# Shaping a nanobody against AAC3-I

Let us begin with a phenylalanine. It sits at the end of a helix in AAC3-I, a bacterial aminoglycoside acetyltransferase, and offers a hydrophobic ring in a site rich in aspartates and tyrosines.

Here is the target: MGQNMEIDNFLKIERLAENDLPKFIQLIRLFEAVFEMKNFSIPDSEHLQKLLNQNNFYVFVALLENKIVGGLTSYVLEQYYSEKPLAYIYDLAVDTNWQRQGIGKKLITATNQFYTEKGFEEVFVQADKVDDYALDFYRSTKPTAEEQVVHFYYTLKN

And here is our starting nanobody: QVQLVESGGGLVQAGDSLRLSCAASGRNFSDSIMGWFRQALGKEREFVAVIGRSDRTRYYTDSVKGRFTISRDNAKNTVYLQMNSLKPEDTAVYYCARRPALASHRLYRLLRSAYWGQGTQVTVSS

In silico complex, binder last:
């Protein structure tokens, strides 16, 4: 009942900077737990730092008392049909103990605002059609539209 | 932590019915997407059916539509596959699969990211 008021007072949404590698690692570990990743080995710190240094990858986190309780990652897609880029939300998770309390919506709002201020054309995200939790969540954030597509992938020998 | 145990397989004749069960251990069953896959001898594992967290979202491969029904009982941590009008082509080892409802973009592919059971053999003779 009063938990949403308490969260709003202490919750911070933050876009990670180049010097925020520890927070990025915390978010990756949160993703590992929420997504129940099997046999996951986190990449080298140098690789993760390279991602944070690039101008085409942005990370947003939700913090409660300096603890990462949610976040999302996004990639920039430069277009050849427009000078305005697209942003692709790649992963989004909220700690299972803190779900359904508006944290995911605040992450989406902050992400959309950032890309609007940078002059982007669109922010988009994909969800599995059987994933009714994710579908309910994204629909609740009032996207402009949703479309069905087929995801094809090719496993490469490496 | 997550263990899946399939049961209910057996030898039946064409036209018969079988009901497979998959008992899941661990917390968070109600937050999981559950599915059934099958693997015939000499073939790759193929998708049969999937059910979302609630029983409102269900999808089937075309060859089983109208004959198979996936369902779940969150109180018993169990997912079921009711298989009616069985055909010899349905002969396979049937595997239960589980993944969390939210998944990484890379991990929404059940074949690569799901937890799997040991399988239960279904053999349909003509």

Numbering is sequential along each chain, not by an antibody scheme. Our ring is target Phe35. The binder's CDR3 lies against it and reaches the strand carrying target Tyr90 and Asp91, while CDR1 and CDR2 meet the stretch around target Val130 to Tyr133. Every gain, loss and tie that follows, like every structure, is computed rather than measured. Each trial mutates the best design so far, the parent.

## Trial 1: R53S/S113T

With R53S/S113T, predicted binding is unchanged, so the parent stays. In CDR2, Arg53 rests against target Tyr133, which serine hardly reaches. Binder position 113 only grazes target Lys38 either way. Neither side chain seems decisive in this parent.

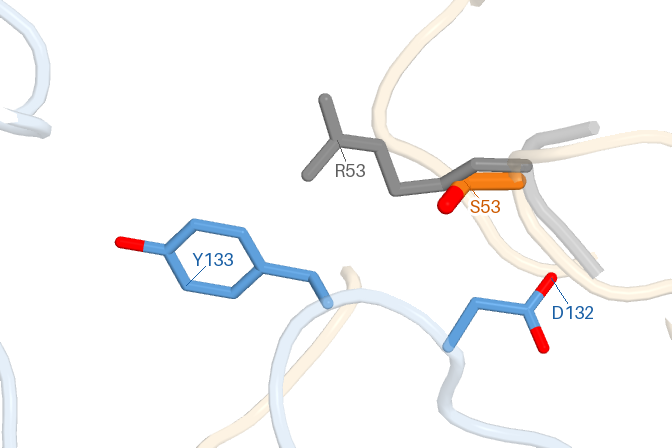
R53S, with the old side chain gray, the new one orange, and target Asp132 and Tyr133 blue. In every panel, a dashed line is a polar contact in that particular model; the text counts only contacts that most of the models share.

## Trial 2: R98Y/L102R

R98Y/L102R leaves predicted binding about level and is set aside. Binder Tyr98 replaces a salt bridge to target Glu36 with a hydrogen bond and packing. Binder Arg102 still touches target Tyr133, exchanging Ala134 for Val34 and Thr96. These may be roughly even trades.

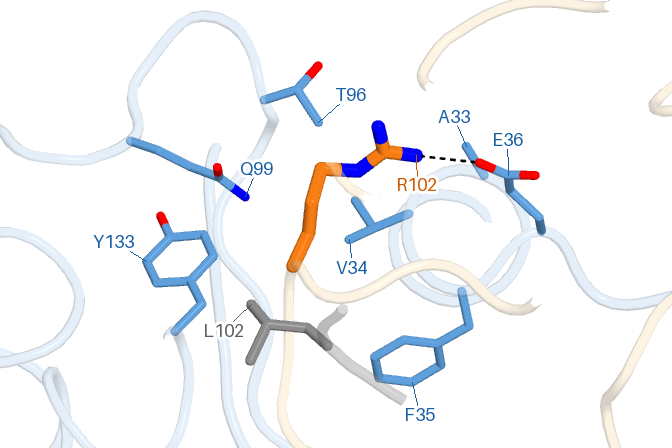
L102R among target Val34, Phe35, Thr96 and Tyr133.

## Trial 3: L102G/S104T

L102G/S104T is predicted to improve binding and becomes the parent. Binder Gly102 gives up leucine's contacts with target Tyr133 and Ala134, but its backbone hydrogen-bonds to Asp131. Binder Thr104 turns from target Phe35 and Asp91 to Gln126 and the backbone of Tyr90. Notice that binder Arg53 also gains a salt bridge to target Asp131. Removing bulk may let the loops settle, though we cannot credit either mutation alone.

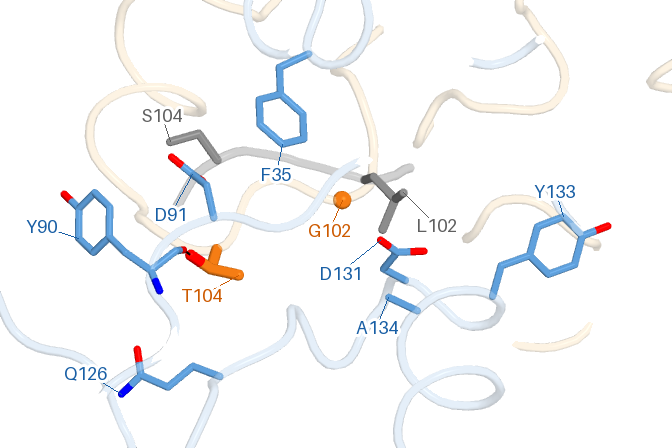
L102G/S104T with target Phe35, Tyr90, Gln126, Asp131 and Tyr133.

## Trial 4: I51A/R99G/Y115T

I51A/R99G/Y115T is expected to reduce affinity sharply, and we keep the parent. There, binder Arg99 pairs with target Asp128, Tyr115 meets target Glu36 and Lys38, and Ile51 is peripheral. Losing the charge and the ring plausibly hurts, but the variant cannot be placed reliably enough to check.

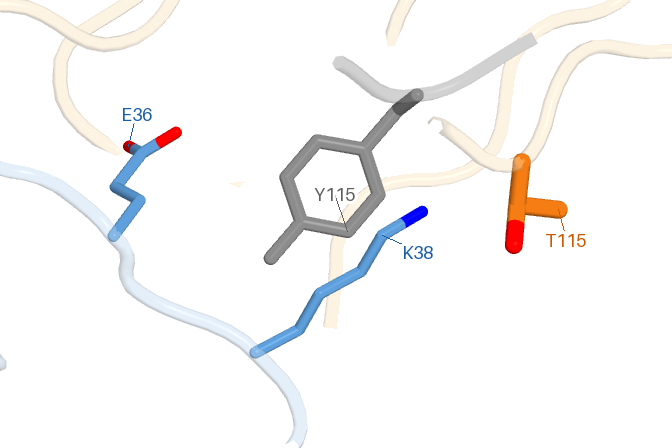
Y115T laid onto the parent's pose, beside target Glu36 and Lys38.

## Trial 5: Y59W/P100V/L110D

Predicted binding is reduced with Y59W/P100V/L110D, which is dropped. In the parent, Tyr59 lies against target Lys129 and Val130, Pro100 sits on target Phe35 and Glu36, and Leu110 has no stable partner. Proline's rigidity may shape CDR3, but the variant's pose is too uncertain to tell us.

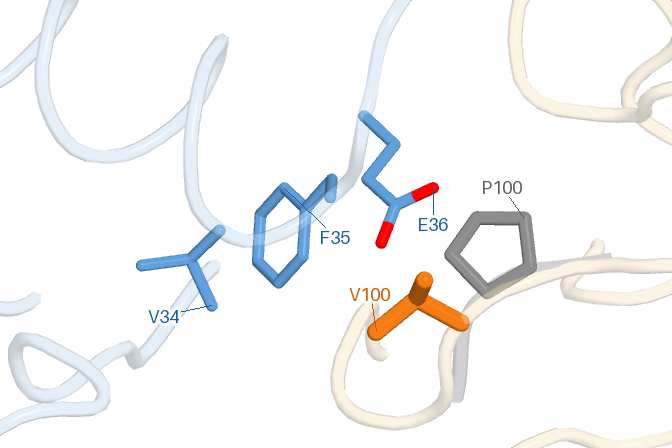
P100V beside target Val34, Phe35 and Glu36.

## Trial 6: H105G/Y108W

H105G/Y108W is predicted to impair binding, so the parent stands. Glycine removes binder His105's packing against target Tyr90 and its hydrogen bond to Asp91. Binder Trp108 loses tyrosine's contact with target Met37 and merely brushes Asp128. Either loss could contribute.

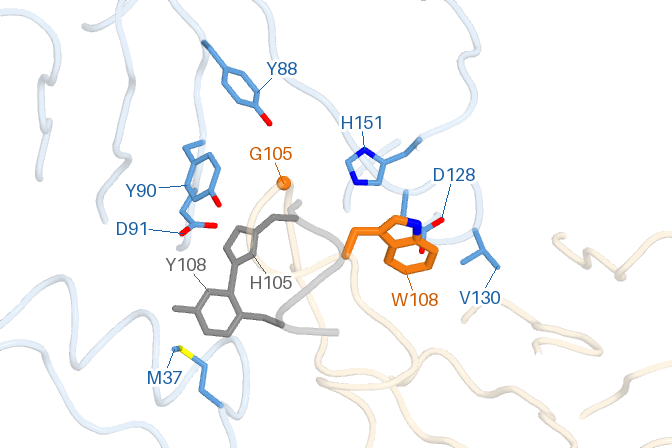
H105G/Y108W with target Met37, Tyr90, Asp91 and Asp128.

## Trial 7: A103L/R112N

A103L/R112N is expected to enhance affinity, and both mutations carry forward. Binder Leu103 meets target Phe35 as alanine does, presumably offering the ring more hydrophobic surface. Binder Asn112 just reaches target Lys38, where arginine has no lasting contact. Nearby, binder His105 gains a hydrogen bond to the backbone of target Tyr90.

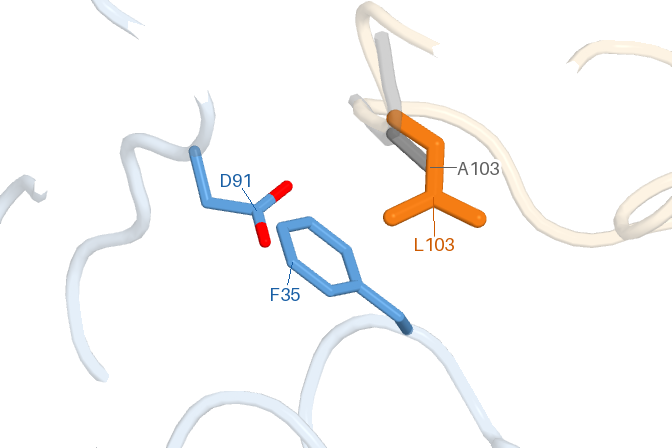
A103L beside target Phe35 and Asp91.

## Trial 8: Y108N/S113D

With Y108N/S113D, predicted binding is improved, giving us a new parent. The mutated residues hardly explain why: binder Asn108 loses tyrosine's contact with target Tyr153, and Asp113, like serine, only skims target Lys38. The benefit may be indirect, since binder Leu103 leaves target Phe35 to nestle against Leu92 and hydrogen-bond with it, backbone to backbone.

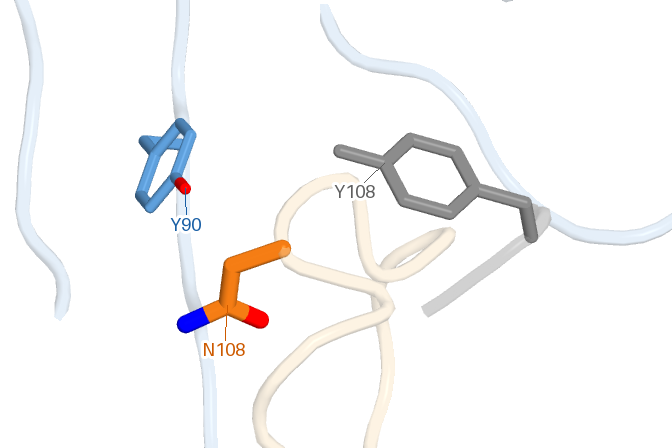
Y108N near target Tyr90, with the old binder laid onto the new pose.

## Trial 9: I33V/R53S

I33V/R53S greatly reduces predicted binding and is discarded. In CDR1, Val33 preserves the contacts with target Val130 and Asp131. Binder Ser53, however, loses the salt bridge to target Asp131, a backbone hydrogen bond to Asp132 and packing against Tyr133. Why is R53S tolerated in trial 1? That parent lacks the salt bridge, so it probably has less to lose.

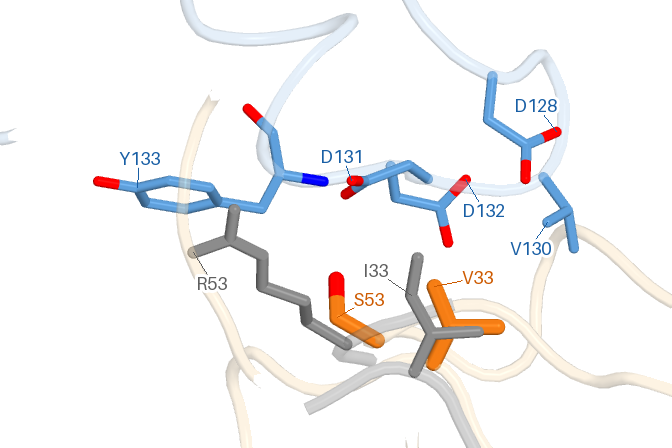
I33V/R53S with target Val130, Asp131, Asp132 and Tyr133.

## Trial 10: R99E/L107P

R99E/L107P is predicted to impair binding severely, and the parent stays. Binder Glu99 puts a negative charge beside target Asp128, turning a salt bridge into likely repulsion. Binder Pro107 abandons leucine's contacts with target Tyr88 and Tyr90 and may constrain the loop. The pose shifts as well.

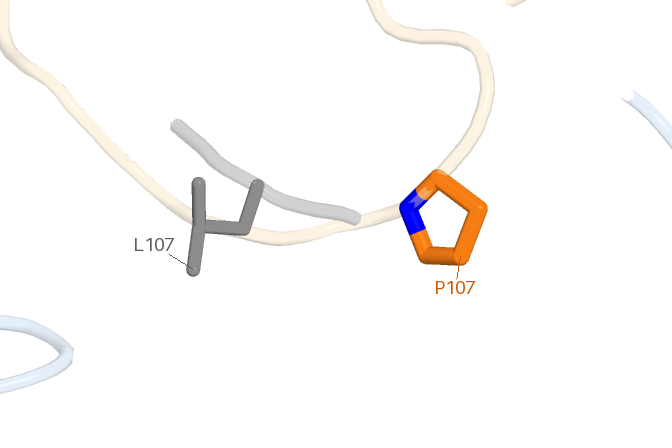
L107P, with the old binder laid onto the new pose.

## Trial 11: R53S/A114I

Expected affinity falls steeply with R53S/A114I, so neither mutation is kept. Binder Ile114 retains alanine's backbone hydrogen bond to target Lys38, whereas Ser53 again surrenders arginine's hold on target Asp131 through Tyr133. Together with trial 9, this points to the missing arginine.

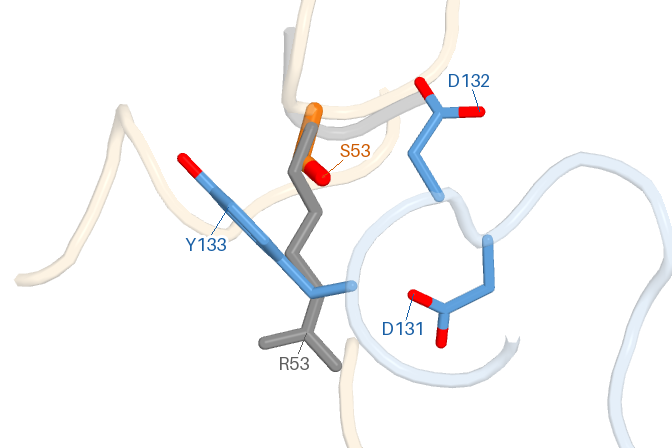
R53S beside target Asp131, Asp132 and Tyr133.

## Trial 12: R99W/H105T

For R99W/H105T, predicted binding is strongly reduced, and we stay with the parent. Binder Trp99 loses the salt bridge to target Asp128 and finds no stable replacement. Binder His105 by now lies along target Gln126 to Asp128; threonine instead hydrogen-bonds to the backbone of target Ile89 and Tyr90. Those new bonds apparently cannot make up for releasing Asp128.

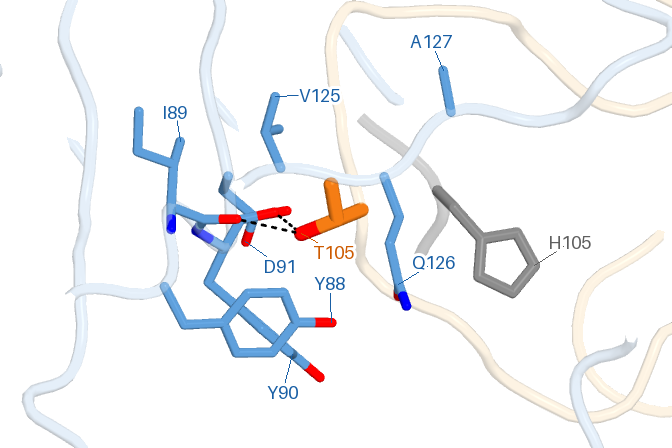
H105T with target Tyr88, Ile89, Tyr90 and Gln126.

## Trial 13: L110R/D113T/A114I

L110R/D113T/A114I is predicted to improve binding and takes over as parent. Binder Thr113 settles against target Lys38 and hydrogen-bonds to its backbone, where aspartate makes only glancing contact. Binder Ile114 loses its bond to that lysine, and position 110 still has no steady partner. Threonine looks the likeliest contributor, but it is not tested alone, and it comes with no gain in trial 1.

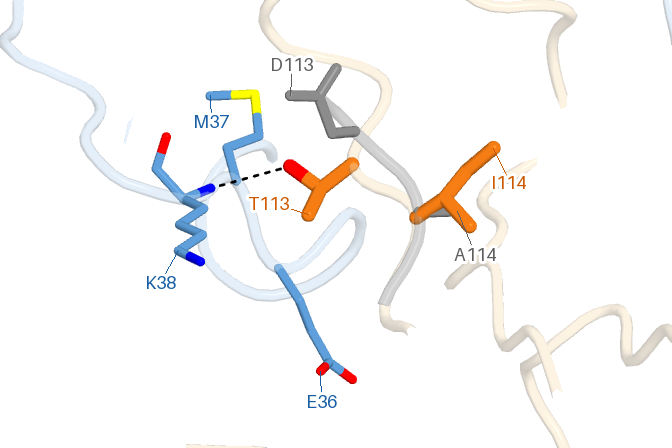
D113T/A114I beside target Glu36, Met37 and Lys38.

## Trial 14: G52R/Y115H

G52R/Y115H is expected to reduce affinity substantially and is dropped. Binder Gly52 lies close to target Val130 and Asp132, where arginine may not fit. Histidine may also fail to reproduce binder Tyr115's packing and hydrogen bond with target Glu36. Without a dependable pose, both ideas remain conjecture.

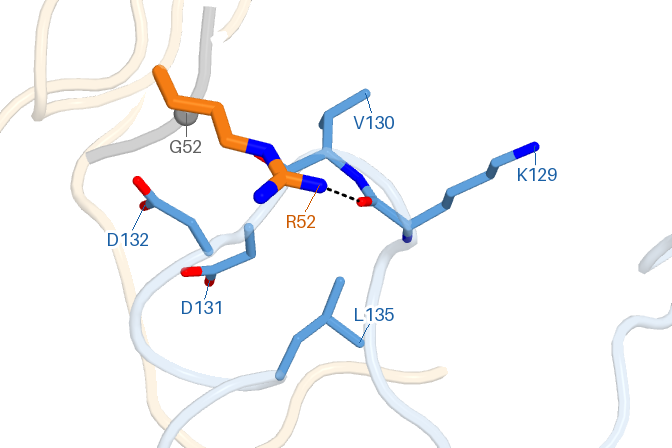
G52R near target Lys129, Val130, Asp131 and Asp132.

## Trial 15: S54G/G102K

S54G/G102K brings a large drop in predicted binding, leaving the parent in place. Binder Gly54 keeps its backbone bond to target Asp132, but binder Arg53 and Thr57 lose theirs. Binder Lys102 presses against target Phe35, which glycine scarcely meets. Added bulk in CDR3, a looser CDR2, or both could be responsible.

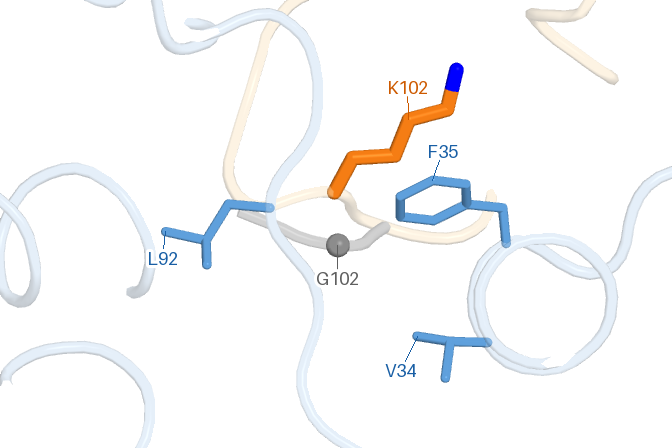
G102K beside target Val34, Phe35 and Leu92.

## Trial 16: D55M/R98H

D55M/R98H is predicted to impair binding greatly and goes no further. Binder Met55 loses aspartate's backbone hydrogen bond to target Asp132, and His98 trades the salt bridge with target Glu36 for a hydrogen bond. A similar trade is tolerated in trial 2, so the cause may lie at position 55 or elsewhere in CDR3, where His105 and Arg106 lose their bonds to target Asp128 and Asp91, respectively.

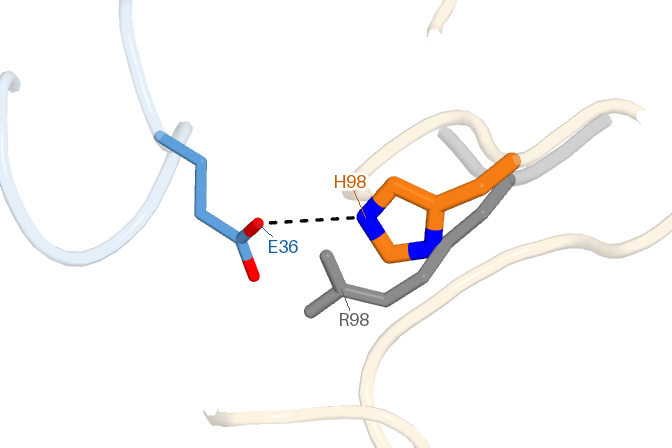
R98H beside target Glu36.

## Trial 17: S54N/G102L

With S54N/G102L, predicted binding is reduced, and the parent holds. Binder Asn54 keeps serine's contacts with target Asp132 and adds Tyr133. Binder Leu102 leans on target Val34 and Phe35, while binder Thr104 exchanges hydrogen bonds with target Asp91 and Leu92 for the backbone of Tyr90. A side chain at 102 may nudge the loop out of position.

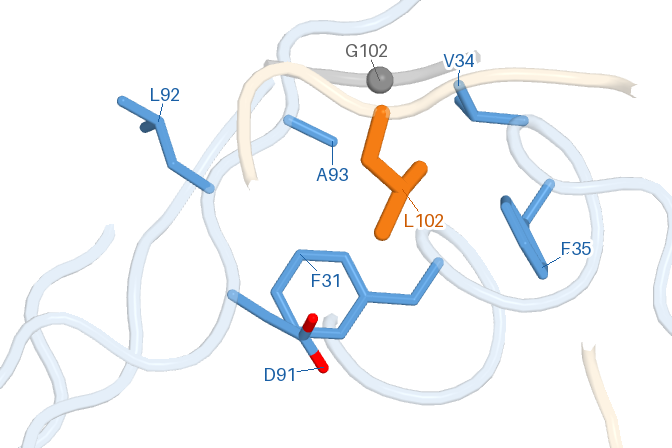
G102L among target Val34, Phe35, Asp91 and Leu92.

## What this target wants

The best design comes from trial 13, and its predicted binding is greatly improved over the start. It carries L102G/A103L/S104T/Y108N/L110R/R112N/S113T/A114I, all in CDR3, and its interface is modelled with confidence.

Here is its sequence: QVQLVESGGGLVQAGDSLRLSCAASGRNFSDSIMGWFRQALGKEREFVAVIGRSDRTRYYTDSVKGRFTISRDNAKNTVYLQMNSLKPEDTAVYYCARRPAGLTHRLNRRLNTIYWGQGTQVTVSS

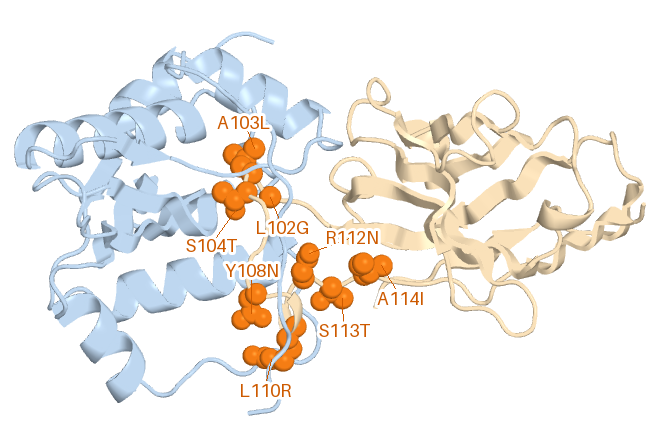
The final complex, with the target pale blue, the binder pale orange and the side chains that differ from the start as orange spheres.

So what do the predictions favor? First, they favor positive charges facing the target's acids. Binder Arg53 pairs with target Asp131 and binder Arg99 with target Asp128, the pairings best supported by the trials. Binder Arg56, Arg98 and Arg106 meet target Asp136, Glu36 and Asp91, respectively.

Second, they favor a close-fitting CDR3: glycine at 102, a hydrophobic leucine at 103 among target Leu92, Tyr133, Ala134 and Phe137, and hydrogen-bonding threonine and histidine at 104 and 105. Around these, binder Pro100 covers target Phe35, Leu107 lies against target Tyr88 and Tyr90, and Thr113 and Tyr115 hold the target loop at Lys38 and Glu36. The CDR2 backbone, meanwhile, cradles target Asp132.

Because mutations always arrive together, each preference is an inference. Still, the predictions argue against bulk at binder positions 52 and 102, an acid at 99, proline at 107, and removing an arginine once it has paired with a target aspartate.